A methionine flanked by a proline sat on a helix of the target, a phosphatase from Actinomycetes, within a site that also took in a proline-rich loop and a charged helix. The binder was a 67-residue miniprotein facing this site with two helices. All structures and binding outcomes here were computed, not measured.

Target sequence: MIRSAILFDLDGTLVDSYADAEDCWGEWARSVGVGEEFDLARFYGQKRSDIVRTMLPHLSEQEILDHAERVRLAERARVAKVVALPGAAEVLAALPRHRWGIVTSNDTEVAEARLRSAGLPVPDVLVSADDVGQPKPHPEGFLLAAQKIGVDPATAVGIDDSPMGVAAAMAAGMTTIAVRFRTHDDNALREAHAVADGVGSLTFQVLPDGISLKIPGAEL

Starting binder: MRRRGVSEETFREAARELIDRMLALIEFFKEKIKESSSEEEVARHIRLLILGLKDLLEEFYDRFFRP

This is the structural model for those sequences.
């Protein structure tokens, strides 16, 4: 099948940022006296402010936002353990820059810092939480990315490791490939058109008029 | 409410946000259904709406109601 573009999620799809996120949140949790109760795995994928609200429920809304901003700044600064997931660098290097982009639930500054630390290019089209009013599973981010690349979403591919990202890409009308990362079970991903072990397991060929994509043995 | 540090304010804010996100998805798919020209298109849009709502509801349920 010929596709016009590929739109990638970032964390859990192109980069493994979990170790640095865990360090940032662990240091924060200890600094506010909840270190023994805190486990990032239970909160993975949630907004920073929601995590703070859950752990420090007596704080005012402004105090919650102040704590969330402290963690955001820590995550922006703490990227030394961020690495490209297997095959990510090779896949991005093989794609023409005008045929791919990123749709992430992170803010622009954190996304760019993580890309650079992983040795991955910052794409011409990076749609972040800063660019949309409705987060995943709403399709707004994927639709905006397709618009910026200049393609019909129905001819694009969305790739994400999370159930909400899969839902967002499917709602955008995209061929959707789920990639496995950490704690998501396959049932939560089964609505995707395919499930793969990572972007490195994808086989594709760049053609004059698009990208021919094949998934060995389709695991759905 | 679960005991793990959840306040009435935290639950109320999360519930408001849940409803807002569900309404945004419903509004998106309401327009897709208006644009649809076949029963098959309508069915596909309903299925995708259900998928997104299920994800939102499951995340909320796991956060506040799972043991």
């Amino acid at each position: 099948m010929i596709r016009s573009a590929i739109l990638f999620d970032l964390d859990g799809t192109l980069v493994d940022s979990y170790a640095d996120a865990e360090d940032c949140w662990g240091e924060w949790a200890r600094s506010v006296g909840v270190g023994e109760e805190f486990d990032l795995a239970r909160f993975y994928g949630q907004k920073r402010s929601d995590i703070v609200r859950t752990m420090l429920p007596h704080l005012s809304e402004q105090e919650i936002l102040d704590h969330a901003e402290r963690v955001r700044l820590a995550e922006r600064a703490r990227v030394a353990k961020v690495v490209a997931l297997p095959g990510a660098a090779e896949v991005l290097a093989a794609l023409p820059r005008h045929r791919w982009g990123i749709v992430t639930s992170n803010d622009t500054e954190v996304a760019e810092a993580r890309l650079r630390s992983a040795g991955l290019p910052v794409p011409d089209v990076l749609v972040s939480a800063d660019d949309v009013g409705q987060p995943k599973p709403h399709p707004e981010g994927f639709l905006l990315a397709a618009q910026k690349i200049g393609v019909d979403p129905a001819t694009a591919v969305g790739i994400d490791d999370s159930p909400m990202g899969v839902a967002a890409a499917m709602a955008a009308g995209m061929t959707t490939i789920a990639v496995r990362f950490r704690t998501h079970d396959d049932n939560a991903l089964r609505e995707a058109h395919a499930v793969a072990d990572g972007v490195g397991s994808l086989t594709f060929q760049v053609l004059p008029d698009g990208i021919s994509l094949k998934i060995p043995g389709a695991e759905l | 409410m679960r005991r793990r540090g959840v306040s009435e304010e935290t639950f109320r804010e999360a519930a408001r946000e849940l409803i807002d996100r569900m309404l945004a998805l419903i509004e998106f798919f309401k327009e897709k259904i208006k644009e649809s020209s076949s029963e098959e298109e309508v069915a596909r849009h309903i299925r995708l709406l259900i998928l997104g709502l299920k994800d939102l509801l499951e995340e909320f349920y796991d956060r506040f109601f799972r043991p």

In the starting model, binder L25, F28 and F29 on helix 1 covered target P137 to P139, L143 and A171. From helix 2, binder L48, L51 and L56 met target M170, A167 and P137, while binder D55 and E59 lay against the methionine, M164.

The T10A+R63I substitutions enhanced predicted affinity. On helix 1, A10 still rested on target R53 but lost threonine's hydrogen bond to its backbone. On helix 2, R63 gave up a salt bridge to target D50 and hydrogen bonds to D50 and T54, and isoleucine packed against target Q46 and D50 instead. Those polar bonds may have barely repaid the cost of shedding water, though neither change was tested alone. This variant became the current lead.

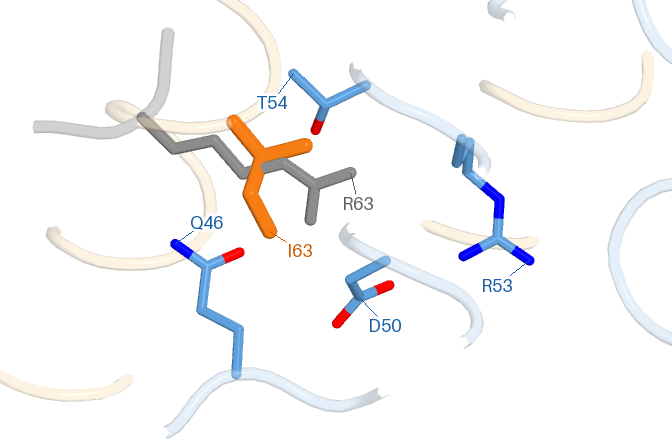
Binder R63I beside target Q46, D50, R53 and T54, with the old side chain gray, the new one orange and target residues blue. Throughout, dashed lines are the polar contacts of just the one model drawn; the text goes by what most predictions agree on, which may be fewer bonds.

The computed effect of F28R+L51K+L56Y on binding was strongly negative. No reliable complex emerged. In the lead, binder F28 covered target P139, L143 and A171, binder L51 met target A167 and E191, and binder L56 sat on target P137. Two charges and a bulkier ring probably disrupted this largely nonpolar patch.

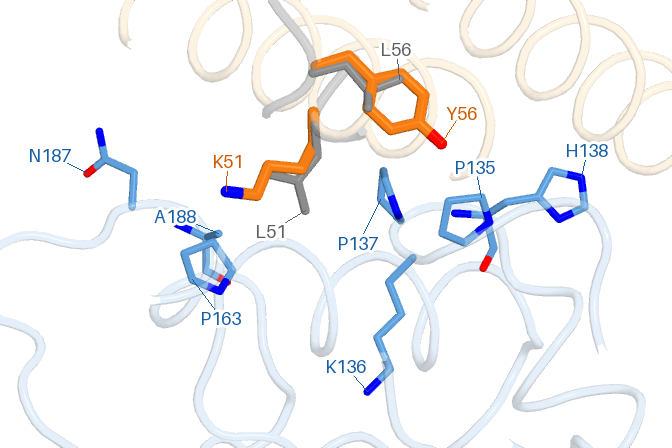
L51K and L56Y laid onto the lead's pose, near target P135 to H138, P163 and A188.

Modelling placed E9K+E17K+E59Q about level with the current lead, which was kept. K9 made no lasting contact, and K17 exchanged a salt bridge with target K47 for proximity to the like-charged target R53. Q59 stayed against target Q46 and M164 while removing a negative charge near target D50. One repulsion may have replaced another.

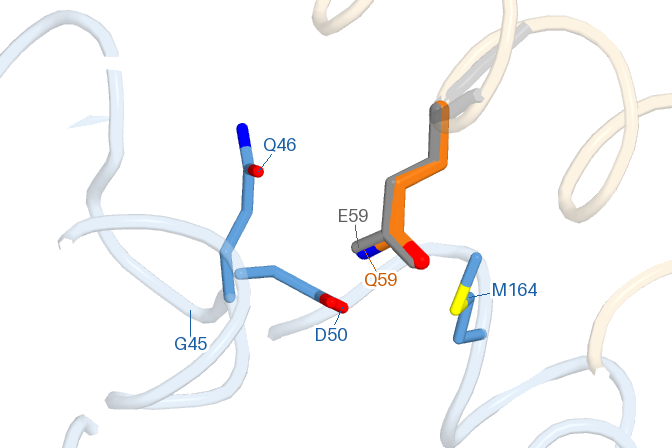
E59Q among target G45, Q46, D50 and M164.

The E17K+L48N variant was predicted to leave the binder far less able to bind. The model could not place it with confidence. It removed E17, the salt-bridge partner of target K47, and L48, which had covered target M170. Since E17K had just been tolerated in other company, suspicion fell on the polar asparagine or on the combination, but there were no new contacts to decide the matter.

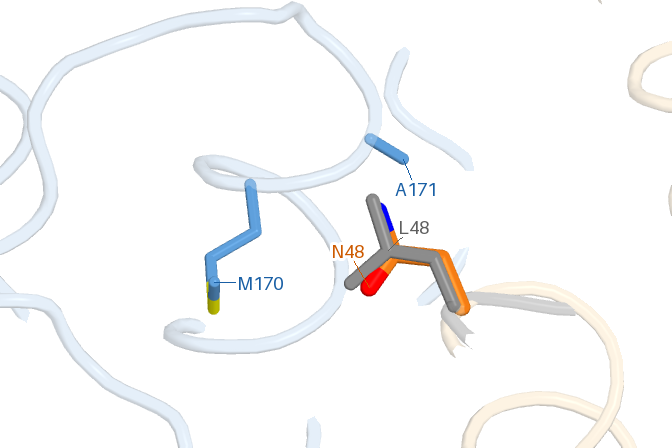
L48N laid onto the lead's pose, beside target M170 and A171.

Swapping in A10W+E17W+K54Y gave a much weaker predicted binder. W10 reached target T54 as well as R53, W17 left target K47 for P135, and Y54, like the lysine before it, found no steady partner. The binder also shifted on the target, suggesting that helix 1 could not fit both large rings in its former position.

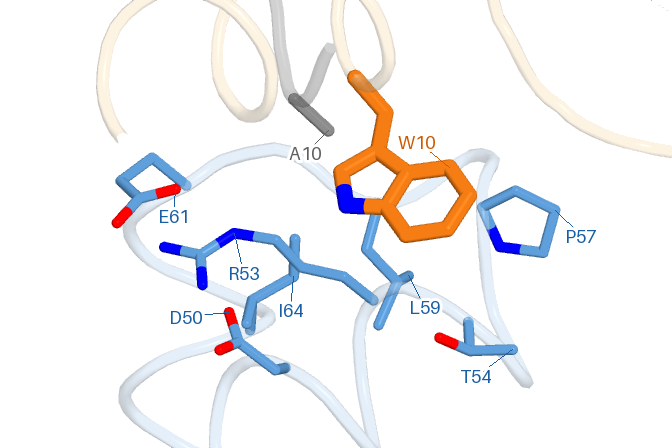
A10W near target D50, R53, T54, P57 and E61.

The E9Q+E17R+L51H form gripped the target less tightly in the model. Q9 only grazed target E61. R17 bridged to target D50 in place of K47 but lay near the positive target R53. H51 gained a hydrogen bond to target E191 and lost leucine's contact with target A167, so the new polar bond may have been poor compensation for nonpolar packing.

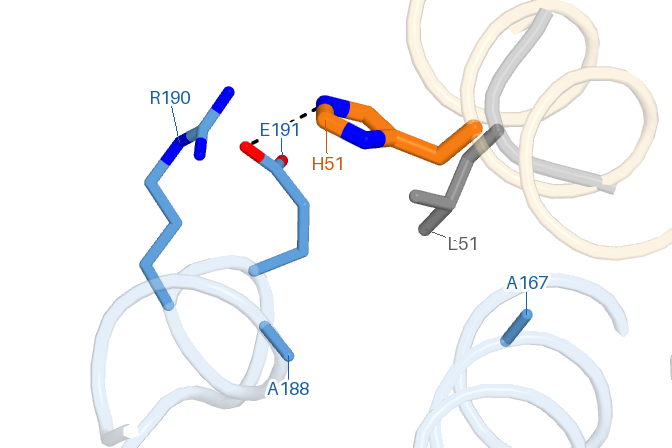
L51H with target A167, A188, R190 and E191.

The R2I+A10G+E17D substitutions were roughly neutral for predicted affinity and were not retained. Binder position 2 stayed off the interface, G10 scarcely reached target R53, and the shorter D17 lost the salt bridge to target K47. Neither weakened contact seemed essential.

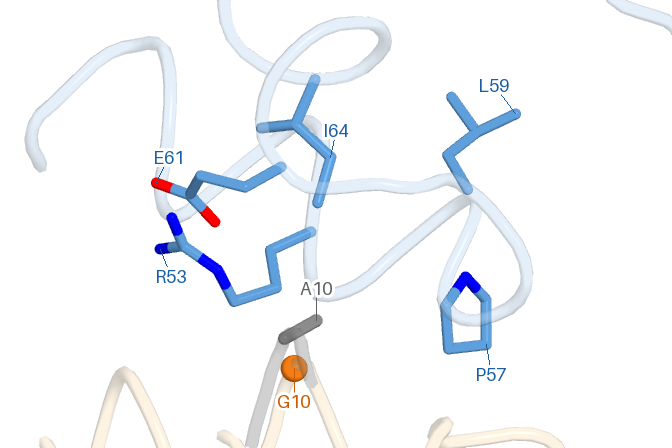
A10G near target R53, P57, L59, E61 and I64.

The modelled effect of R21E+F29H+K54Y on binding was negative. E21 stayed on target P135 and traded a hydrogen bond to the target K136 backbone for a salt bridge with target K47. H29 still touched target A171, and Y54 remained unengaged. Binder F28 gained target H138, while binder L51 lost target A167. A polar histidine may have suited the alanine's methyl group less well than phenylalanine did, though its share was not isolated.

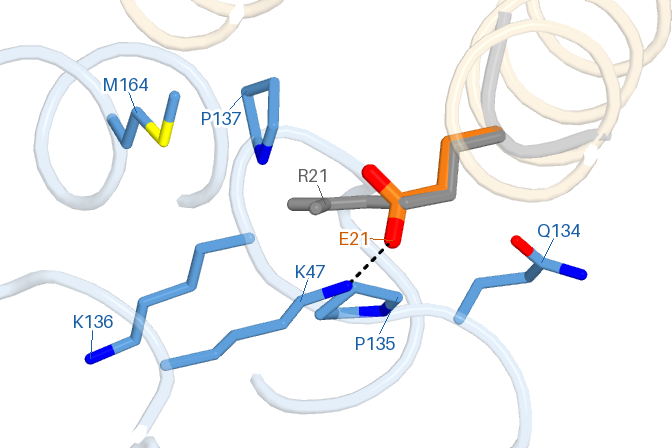
R21E with target K47, Q134 to P137 and M164.

The calculation placed E9K+E13L+D55A above the current lead. K9 had no steady partner. L13 packed against target E61, where glutamate had put like charges together. A55 kept target M164 but let go of P163, and binder L56 now reached M164 too. Removing acids from beside a glutamate and a nonpolar patch plausibly eased both repulsion and the cost of burying charge. All three substitutions were carried forward.

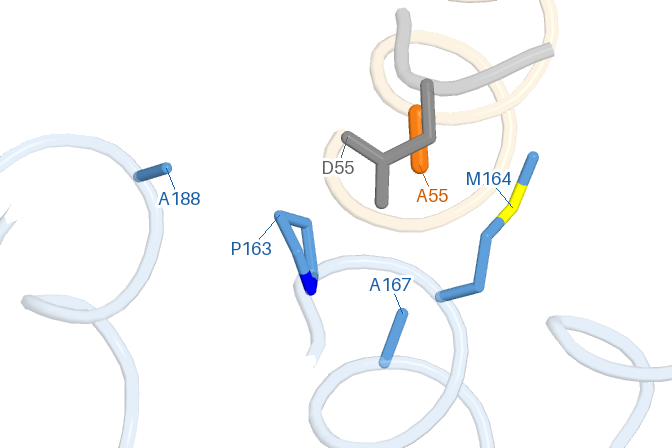
D55A beside target P163, M164, A167 and A188.

The L13R+A24V+L56R variant was expected to be far less able to bind. R13 left target E61 for the like-charged R53, while V24 kept alanine's contact with target Q134. R56 remained on target P137 and M164 and hydrogen-bonded to the target K136 backbone, a bond that binder R21 lost. Contacts gained elsewhere, including binder A10 on target P57, did not compensate. Repulsion at position 13 and a charge in a nonpolar niche at 56 were both plausible costs.

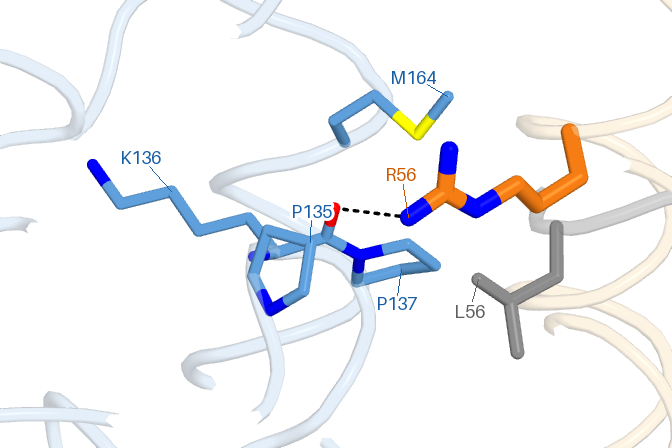
L56R among target P135, K136, P137 and M164.

Swapping in A14L+F29Y+L51N left a much weaker binder by prediction. L14 added packing on target D50 and R53, which alanine had hardly offered, and Y29 stayed on target A171. N51 held target E191 but lost A167. Binder L25 lost target H138, and binder F28 moved from target L143 to A171. As with L51H, a polar residue at 51 may have loosened the hydrophobic cluster, although the tyrosine hydroxyl could also have contributed.

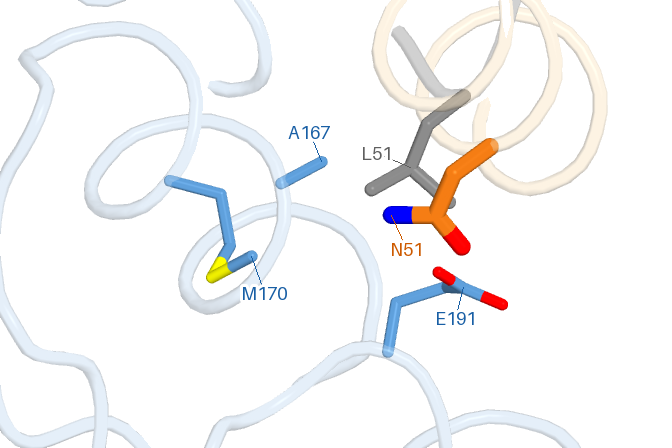
L51N with target A167, M170 and E191.

The R4P+E17K+E59Q form was predicted to grip the target more tightly. P4 made no steady contact, though its neighbour R3 now touched target R42. K17 switched the salt bridge from target K47 to D50, turning a repulsion into an attraction. Q59 also shed a charge near D50, kept target M164, packed on target Y44 and Q46, and hydrogen-bonded to Q46 and the target R42 and Y44 backbones. An amide can donate hydrogen bonds, which a carboxylate cannot. E17K+E59Q had formed none of these bonds in the earlier neutral variant, so the proline or the intervening substitutions probably mattered. This became the current lead.

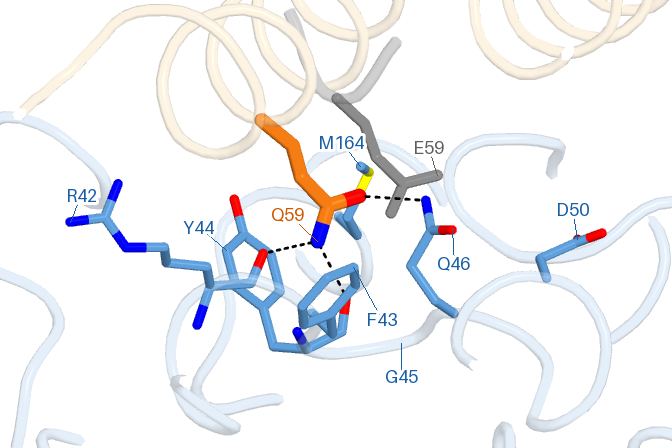
E59Q with target R42 to Q46, D50 and M164.

The G5S+F28H+A55G substitutions reduced predicted affinity. S5 merely brushed target T54 and P57. H28 kept target P139 and bonded to the target A171 backbone, but lost target H138 and L143. G55 largely gave up target P163 and M164, both touched by alanine in this lead, and binder K9 lost the hold it had acquired on target P57. Thinner nonpolar packing was a likely cause, perhaps compounded by glycine's tendency to destabilize helices.

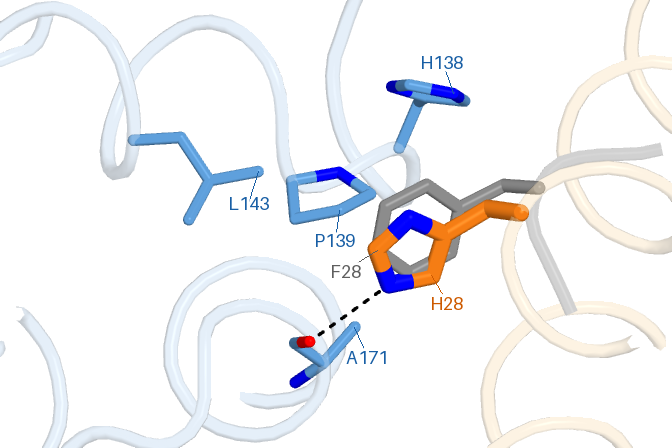
F28H among target H138, P139, L143 and A171.

The effect of K17Q+L25H+G52S on binding was computed to be negative. Q17 reduced the salt bridge with target D50 to a hydrogen bond. H25 kept target P137 and H138 and added a bond to the H138 backbone, while S52, like glycine, made only glancing contacts. Binder F28 lost target H138, and binder A55 lost target P163 and M164, suggesting that the new polar groups unsettled their neighbours' packing.

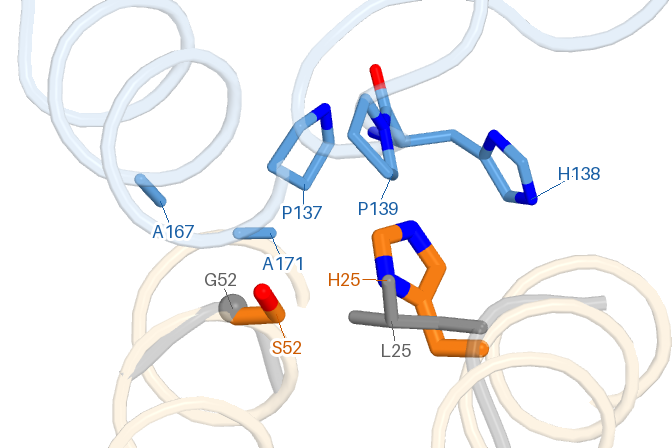
L25H and G52S near target P137 to P139, A167 and A171.

Modelling put V42A+L48N about level with the current lead, which stayed in place. Binder position 42 had no steady target contact with either side chain. N48 preserved the packing on target M170 and added a hydrogen bond to its backbone, possibly offsetting the loss of leucine's nonpolar surface. The large drop with E17K+L48N therefore appeared to depend on the surrounding sequence, since both were present here.

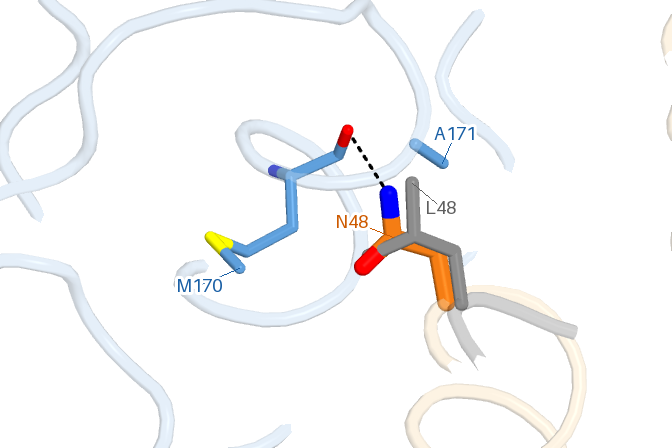
L48N beside target M170 and A171.

The S7K+R21E variant was predicted to leave the binder about as able to bind, and was not adopted. K7 lost a faint contact with target P57, which binder V6 picked up. E21 gave up the bond to the target K136 backbone and only skimmed target P135, while binder R3 left the like-charged target R42. This tolerance hinted that R21E had not been the main liability in R21E+F29H+K54Y.

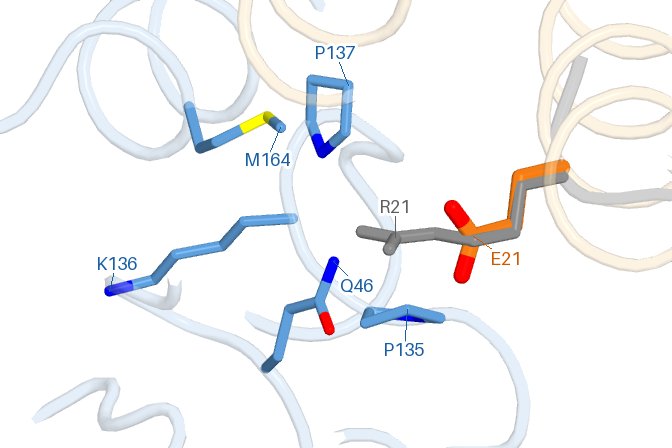
R21E near target Q46, P135 to P137 and M164.

Swapping in G5A+K9R+F64W gave an about equally good predicted binder, and the lead was unchanged. A5 stayed clear of the target, R9 reproduced lysine's packing and backbone hydrogen bond at target P57, and W64 rested on target T54 as phenylalanine had. Binder D62 gained a salt bridge to target R42 as binder R3 withdrew, and the contacts did not explain why this brought no benefit.

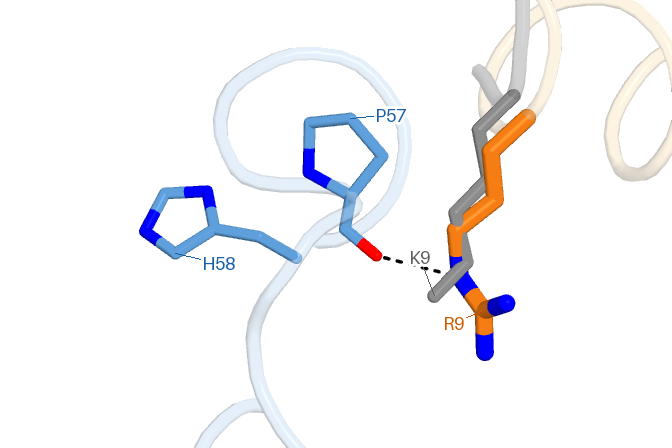
K9R beside target P57 and H58.

The best design overall carried R4P+E9K+T10A+E13L+E17K+D55A+E59Q+R63I. It was predicted to bind far better than the starting design, with a confidently modelled interface.

Final binder: MRRPGVSEKAFRLAARKLIDRMLALIEFFKEKIKESSSEEEVARHIRLLILGLKALLEQFYDIFFRP

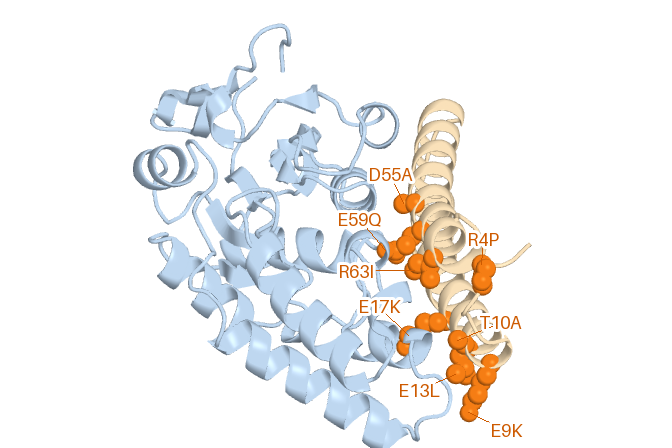
The final complex, with the target pale blue, the binder pale orange and side chains that differ from the start as orange spheres.

Taken together, the predictions favored a nonpolar centre: binder L25 and F28 over target P137 to P139 and L143, binder F29 and L51 on target A171 and A167, and a small A55 beside L56 at target M164. Around it they favored a neutral amide at binder position 59 for the target R42 to Q46 segment, lysine at 17 where it could reach target D50, and uncharged packing residues at 10, 13 and 63, with 10 kept small. Binder positions 2, 5, 7, 9, 21, 42 and 64 tolerated change, as did 48 in the final background. Because substitutions came in groups, these preferences remained inferences. The changes to avoid were paired bulky rings at 10 and 17 and, above all, more polar or charged side chains at 25, 28, 29, 51 or 56. Every variant carrying one was predicted to bind less well, even when it gained a hydrogen bond.